The binder, a nanobody, covers a mostly greasy patch on its target, the D-alanyl carrier protein of Actinomycetes, a small helical protein that carries activated D-alanine. The patch is a hydrophobic hollow between helices, with acidic residues along one edge. Structures and binding effects alike are computed here; none has been measured. Residues are numbered sequentially along each chain.

Target: MDVRAELTEFLSGATGDRIGPDEDYFARGLVNSLFALELVTFVERRFGLAVEVEDLDLDHFRTINRLTDFVHMKTAA

Starting nanobody: QVQLVESGGGLVQAGGSLRLSCAASGATSSLYIMTWFRQAPGKEREFVAAVSTSSGRATYLPSVKGRFTISRDNAKNTVYLQMSSLKPEDTAVYYCGGLLHPSLLIPETVDYWGQGTQVTVSS

In the starting model, CDR3 does most of the work. Binder L104 fills the hollow, touching target F26, A36, V40, L56 and F61. Next to it, the backbone of L105 hydrogen-bonds to the backbone of target L56, and its side chain rests on the same residue. Binder I106 meets L58, H101 meets L37 and E108 meets V31. On the acidic side, R57 in CDR2 forms a salt bridge with target E54, while I33 of CDR1 and S52 and T59 of CDR2 gather around V53, T59 also touching E54.

**Mutant 1: R57→Q**

This swap in CDR2 replaces a charged side chain with a neutral polar one of similar reach. The mutant is a poorer predicted binder than the starting design, which stays in place. R57 forms a salt bridge with target E54; Q57 still lies against E54 but has no charge to pair with it, which probably explains the drop. The backbone hydrogen bond between binder L105 and target L56 also disappears from the model.

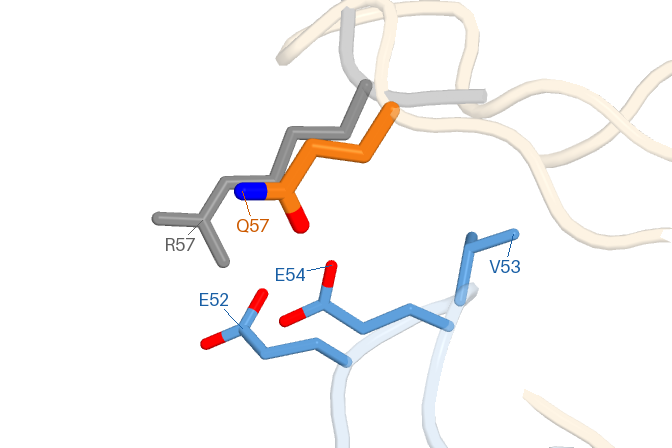
R57→Q beside target E52, V53 and E54, with the old side chain in gray, the new one in orange and the target in blue. Here and below, any dashes link polar atoms that lie close in one sampled model; the text follows the consensus of the predictions, so the two can differ.

**Mutant 2: I33→V and R57→L**

One swap trims a CDR1 side chain that touches target V53; the other turns the CDR2 arginine into a greasy leucine. Together they score far below the best design so far in the predictions, and neither is kept. The model no longer settles on one way of docking, so there are no new contacts to read. Leucine cannot pair with the acid of E54, a likely part of the loss, though the two swaps are not separated.

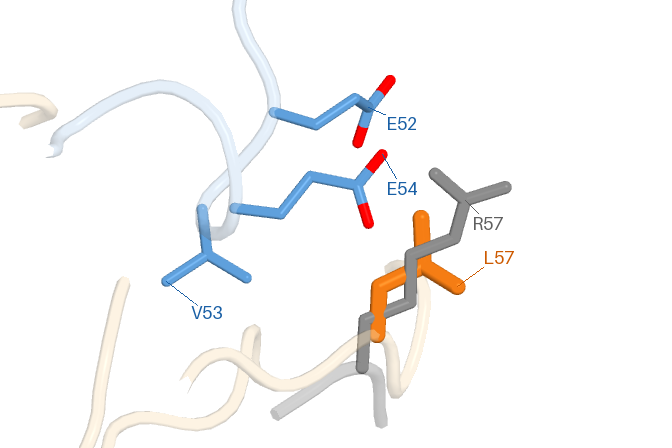
R57→L near target E52, V53 and E54.

**Mutant 3: R57→Q and L105→G**

Here the CDR2 swap from the first mutant returns, joined by one that strips the side chain from L105 in CDR3. The pair makes a far poorer predicted binder, and the starting design remains the reference. L105 had rested its side chain on target L56, and glycine has none to offer. That loss may add to the missing charge at position 57, but the docking is too uncertain to show what each swap contributes.

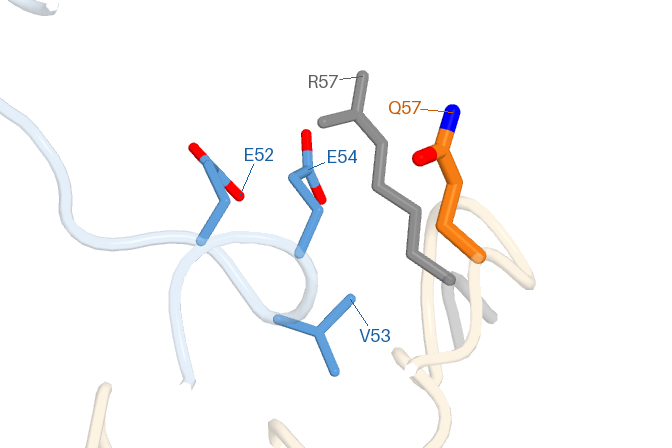
R57→Q, from the double mutant, near target E52, V53 and E54.

**Mutant 4: P102→R and L105→R**

Both swaps place a long, positively charged side chain in CDR3. The double mutant scores below the best design so far in the predictions and is set aside. The contacts look richer, not thinner. P102 only grazes L37, V40 and L56, whereas R102 forms a salt bridge with target E44 and its side chain hydrogen-bonds to the backbone of V51. R105 keeps the backbone bond and the contact with L56, and adds a salt bridge with D57 and side-chain hydrogen bonds to the backbone of V53 and L56. The contacts do not explain the poorer result.

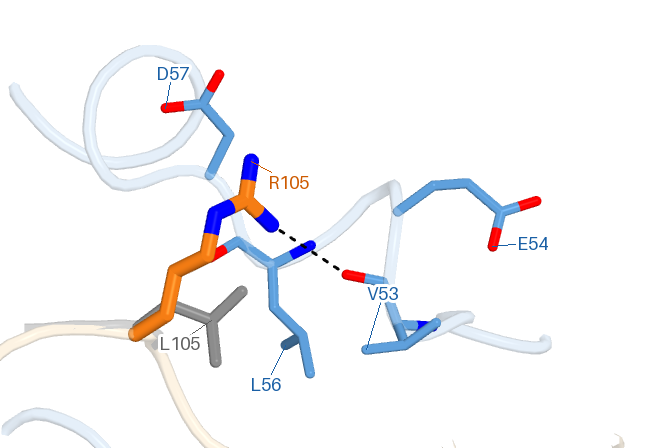
L105→R among target V53, E54, L56 and D57.

**Mutant 5: R57→F and L105→F**

This mutant puts a bulky aromatic ring at each of two positions, one in CDR2 and one in CDR3. It is a far poorer predicted binder, so the starting design still stands. Phenylalanine at 57 gives up the charge that pairs with target E54, which probably hurts. At 105 a ring replaces the leucine that rests on L56, but with no dependable docked model its effect cannot be judged.

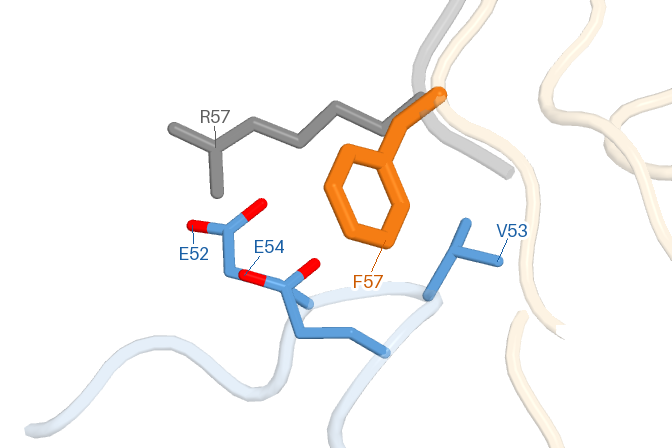
R57→F near target E52, V53 and E54.

**Mutant 6: P102→R and L104→I**

The arginine at 102 comes back, now beside a swap that changes only the branching of the side chain in the hollow. This double mutant is a better predicted binder and becomes the best design so far, with R102 and I104 carried forward. R102 again pairs with target E44 and hydrogen-bonds through its side chain to the backbone of V51. I104 keeps F26, A36, V40 and F61, exchanging L56 for L58, and binder I106 now reaches F26. The new charge pairing is a plausible source of the gain, though the swaps are not tested apart.

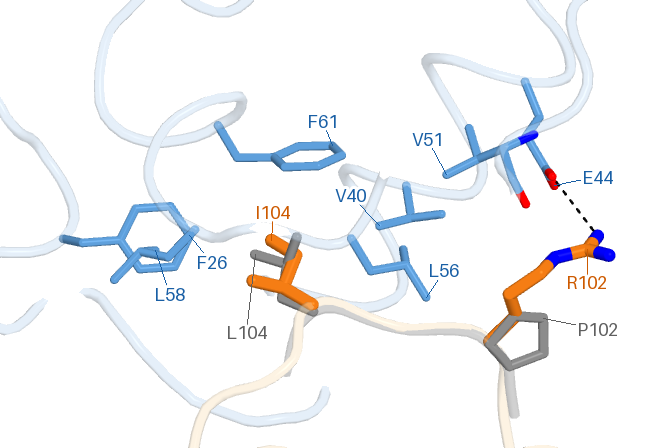
P102→R and L104→I among target F26, V40, E44, V51, L56, L58 and F61.

**Mutant 7: E108→F**

Near the end of CDR3, an acidic side chain that touches target V31 gives way to an aromatic ring. The mutant scores far below the best design so far in the predictions, and E108 is retained. The ring might be expected to suit the greasy surface nearby, but the model finds no reliable docked arrangement and the contacts offer no reason.

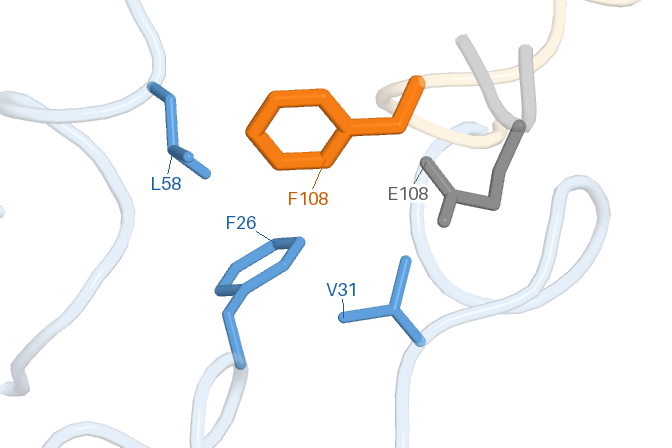
E108→F, laid onto the earlier design's pose, near target F26, V31 and L58.

**Mutant 8: I104→A**

This single swap cuts the side chain in the hollow down to a methyl group. The result is a far poorer predicted binder, and I104 stays. Isoleucine touches F26, A36, V40, L58 and F61 of the target; alanine is too small to fill the same space, the likely reason the docking is no longer well defined.

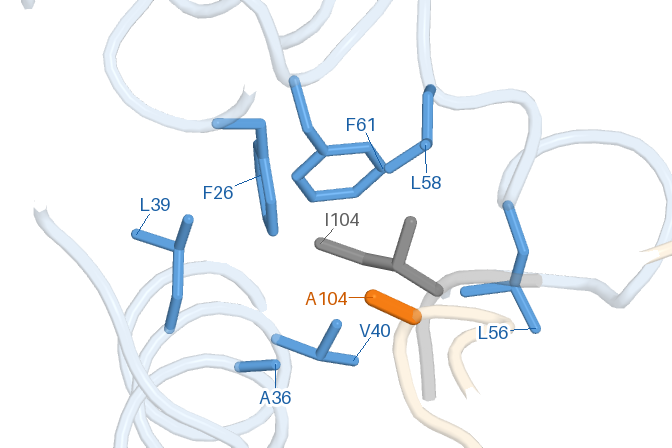
I104→A in the hollow formed by target F26, A36, L39, V40, L56, L58 and F61.

**Mutant 9: S103→T and E108→F**

The ring at 108 is tried again, together with an added methyl group at 103, where serine only brushes A36, L37, V40 and L56. The pair scores far below the best design so far in the predictions, and neither swap is kept. The docked position is again unreliable, so the contacts cannot say whether threonine helps or harms.

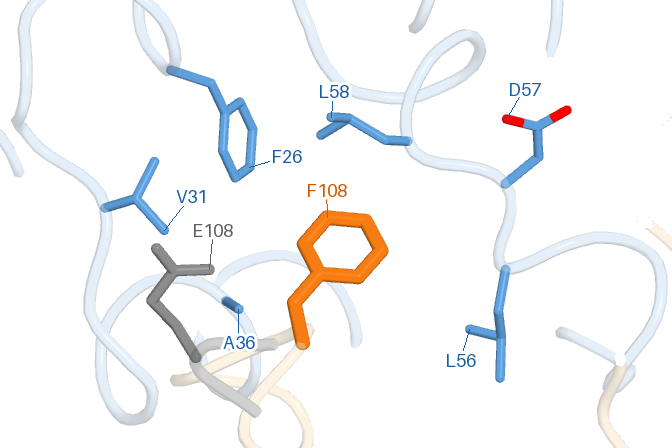
E108→F, laid onto the earlier design's pose, near target F26, V31, A36, L56, D57 and L58.

**Mutant 10: S29→F and E108→F**

Now the ring at 108 is paired with a second ring in CDR1, at a position with no steady contact to the target. This too is a far poorer predicted binder, and the design with R102 and I104 remains the reference. No trustworthy docking emerges, and the share of each swap is unknown.

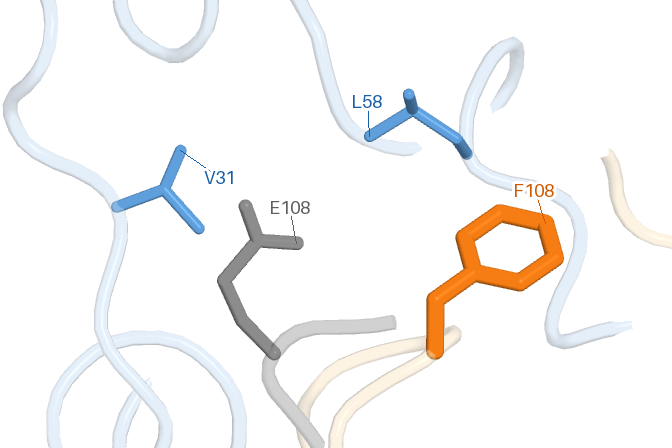
E108→F, laid onto the earlier design's pose, near target V31 and L58.

**Mutant 11: Y32→K and S103→T**

A CDR1 tyrosine without steady target contact becomes lysine, and S103 in CDR3 becomes threonine. The double mutant is a better predicted binder and is the new best design so far, carrying K32 and T103 forward. T103 rests on target L37 and its side chain hydrogen-bonds to that residue's backbone, a firmer hold than serine's light touch and a reasonable source of the gain. K32 still has no steady contact. Nearby, binder T109 gains S33 while E108 lets go of V31.

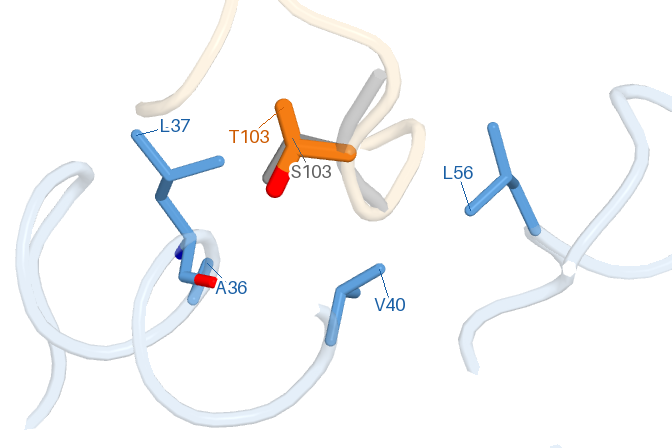
S103→T near target A36, L37, V40 and L56.

**Mutant 12: T103→P and I104→L**

One swap installs a proline, which cannot offer a side-chain hydrogen bond; the other restores the leucine of the starting design. Together they score far below the best design so far in the predictions, so T103 and I104 stay. P103 still touches target L37 but loses the hydrogen bond to its backbone, a probable part of the cost. L104 holds F26, A36, V40 and F61 but not L58, and binder I106 loses F26.

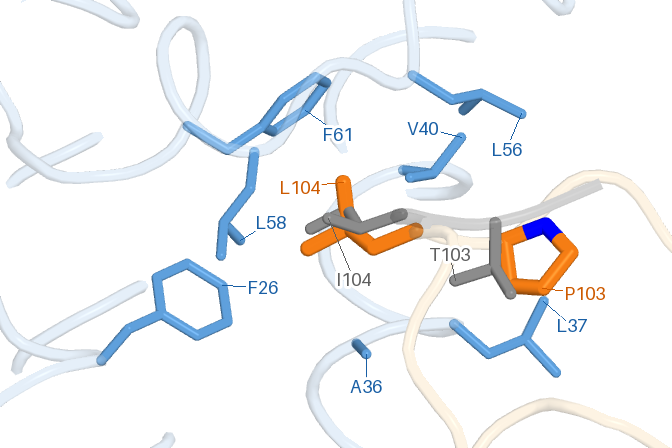
T103→P and I104→L near target F26, A36, L37, V40, L56, L58 and F61.

**Mutant 13: I104→K and L105→I**

The hollow now receives a charged lysine, while the neighboring leucine becomes isoleucine. This mutant is a far poorer predicted binder and is not carried forward. A positive charge is ill suited to a pocket lined by F26, A36, V40, L58 and F61, which likely accounts for much of the loss. The effect of I105 remains open, since the model gives no dependable docking.

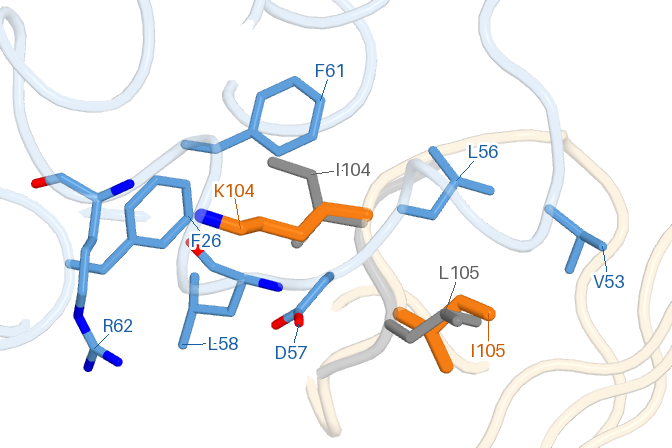
I104→K and L105→I, laid onto the earlier design's pose, near target F26, V53, L56, D57, L58, F61 and R62.

**Mutant 14: S29→F**

The CDR1 ring is now tested by itself. It scores level with the best design so far in the predictions, and S29 is kept. Neither serine nor phenylalanine makes steady contact with the target here, which fits the lack of change.

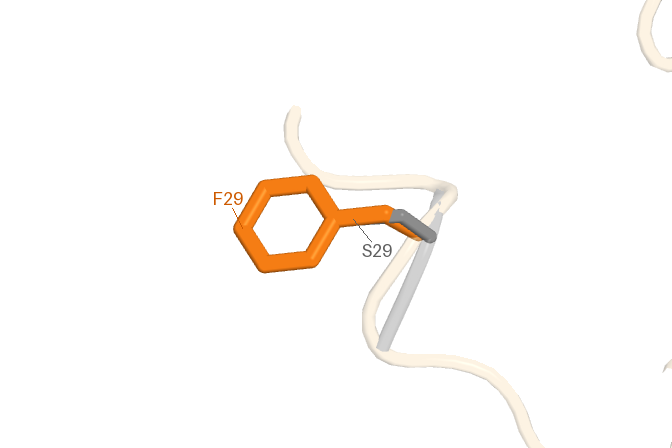
S29→F in CDR1, with no target residue close enough to be drawn.

**Mutant 15: E108→F**

The ring at 108 is tried alone once more, this time in a design that already holds K32 and T103. The mutant is a better predicted binder and takes over as the best design so far, with F108 carried forward. E108 had merely skimmed target S33; F108 lies against F26, N32 and S33. Exchanging a charge for a greasy ring beside F26 plausibly drives the gain in this setting.

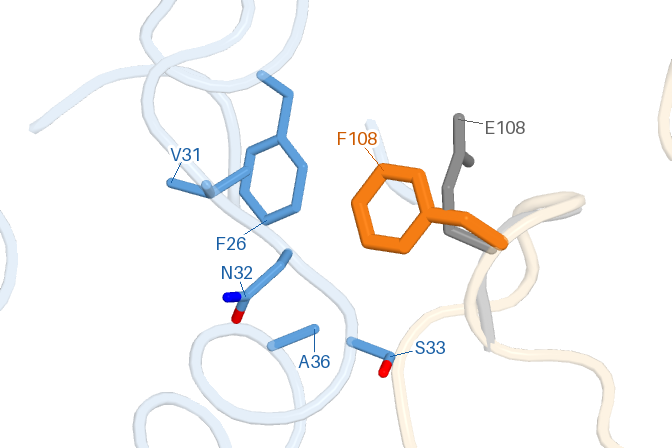
E108→F near target F26, V31, N32, S33 and A36.

**Mutant 16: L105→A and F108→L**

Both swaps shrink a greasy CDR3 side chain. The double mutant scores far below the best design so far in the predictions, and L105 and F108 remain. Alanine offers much less surface to target L56, and leucine lacks the ring that meets F26, N32 and S33. Either loss could matter; the unsettled docking does not tell them apart.

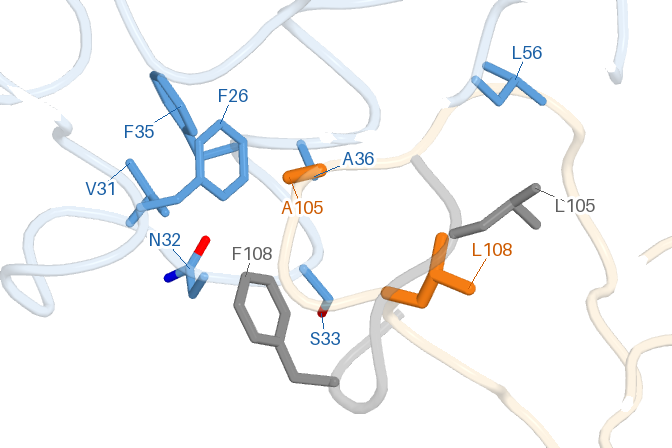
L105→A and F108→L, laid onto the earlier design's pose, near target F26, V31, N32, S33, F35, A36 and L56.

**Mutant 17: H101→N and F108→I**

At 101, a histidine that touches target L37 becomes a smaller polar asparagine; at 108, the ring becomes a branched aliphatic chain. The pair is a far poorer predicted binder, and the best design so far is unchanged. Both swaps give up an aromatic side chain at a contact point, a possible cause, but no clear docked model survives to confirm it.

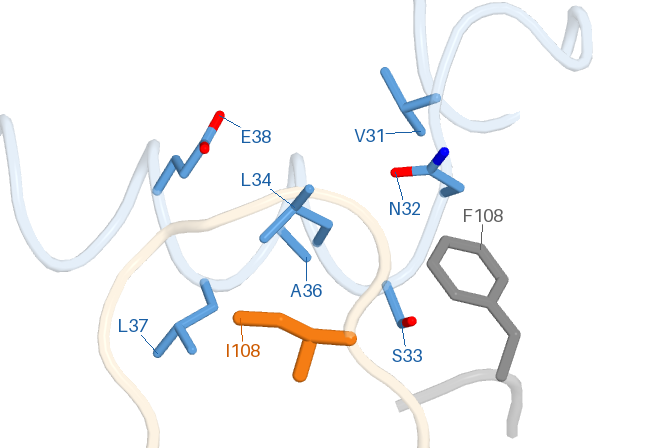
F108→I, laid onto the earlier design's pose, near target V31, N32, S33, L34, A36, L37 and E38.

**Mutant 18: I104→M**

A longer, more flexible side chain enters the hollow in this single swap. It gives a poorer predicted binder, so I104 holds its place. M104 still touches F26, A36, L58 and F61 but no longer V40, a loss that may explain the drop. A new side-chain hydrogen bond from binder T103 to the backbone of target A36 does not make up for it.

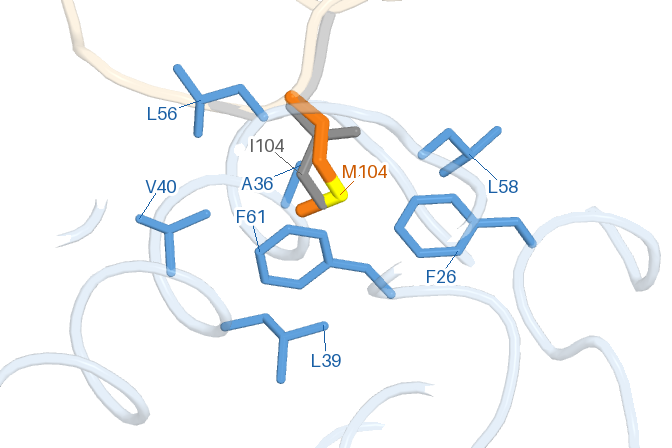
I104→M near target F26, A36, L39, V40, L56, L58 and F61.

**Mutant 19: I33→V and F108→R**

The CDR1 isoleucine is trimmed again, and the ring at 108 becomes a charged arginine. The mutant scores below the best design so far in the predictions and is not adopted. V33 still reaches target V53. R108 touches V31 and N32 and hydrogen-bonds through its side chain to the backbone of V31, but it gives up F26 and S33. Losing the greasy contact with F26 is a likely contributor, though the swaps come together.

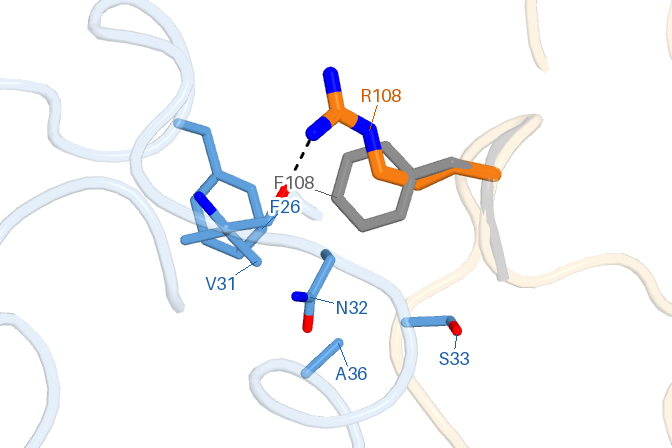
F108→R near target F26, V31, N32, S33 and A36.

**The final design**

The overall best is the design reached with E108→F in mutant 15. It differs from the start by Y32→K, P102→R, S103→T, L104→I and E108→F, and is a far better predicted binder, with a confidently modelled interface.

Final nanobody: QVQLVESGGGLVQAGGSLRLSCAASGATSSLKIMTWFRQAPGKEREFVAAVSTSSGRATYLPSVKGRFTISRDNAKNTVYLQMSSLKPEDTAVYYCGGLLHRTILIPFTVDYWGQGTQVTVSS

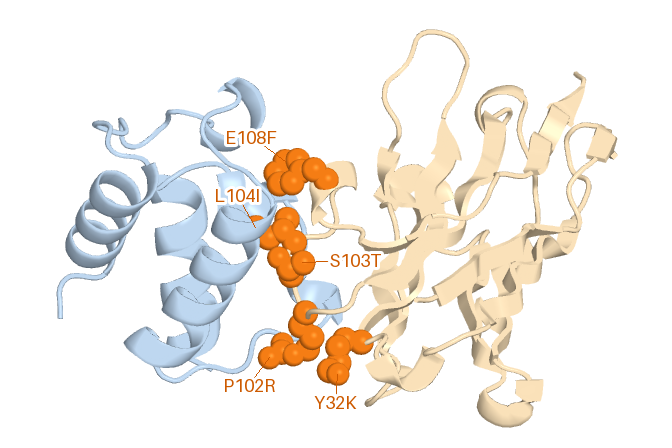
The whole final complex, with the target in pale blue, the binder in pale orange and the side chains that differ from the start as orange spheres.

**What this target wants from a binder**

The predictions favor a greasy, well-fitted side chain at position 104, in the hollow between F26, A36, V40, L58 and F61. Isoleucine serves best among those tried. Alanine and methionine each lose ground alone; lysine and a return to leucine fail only in company, so their own costs are less certain.

Along the acidic edge, they favor keeping arginine at 57 to pair with E54. Glutamine alone is poorer, and leucine and phenylalanine appear only in failing pairs. Arginine at 102, reaching E44 and the backbone of V51, belongs to one losing pair and one winning pair, so it is promising but not proven alone.

Leucine at 105 is best left as it is, resting on L56. Glycine, arginine, phenylalanine, isoleucine and alanine all appear in losing pairs, though none is tested alone. At 103, threonine is favored for its hold on L37, again with its separate effect unproven, and proline there looks risky.

Position 108 favors phenylalanine against F26, N32 and S33, but only in the right setting. The ring fails in three earlier mutants. One of them, mutant 9, differs from the final design only at position 32, so K32 appears to matter even though it makes no steady contact with the target, and the contacts do not show why. Leucine, isoleucine and arginine at 108 all sit in losing pairs.

The broader lesson is to match greasy side chains to the hollow and positive charge to the acidic edge, to avoid shrinking or charging the residue at the center, and to retest a failed swap once its surroundings change.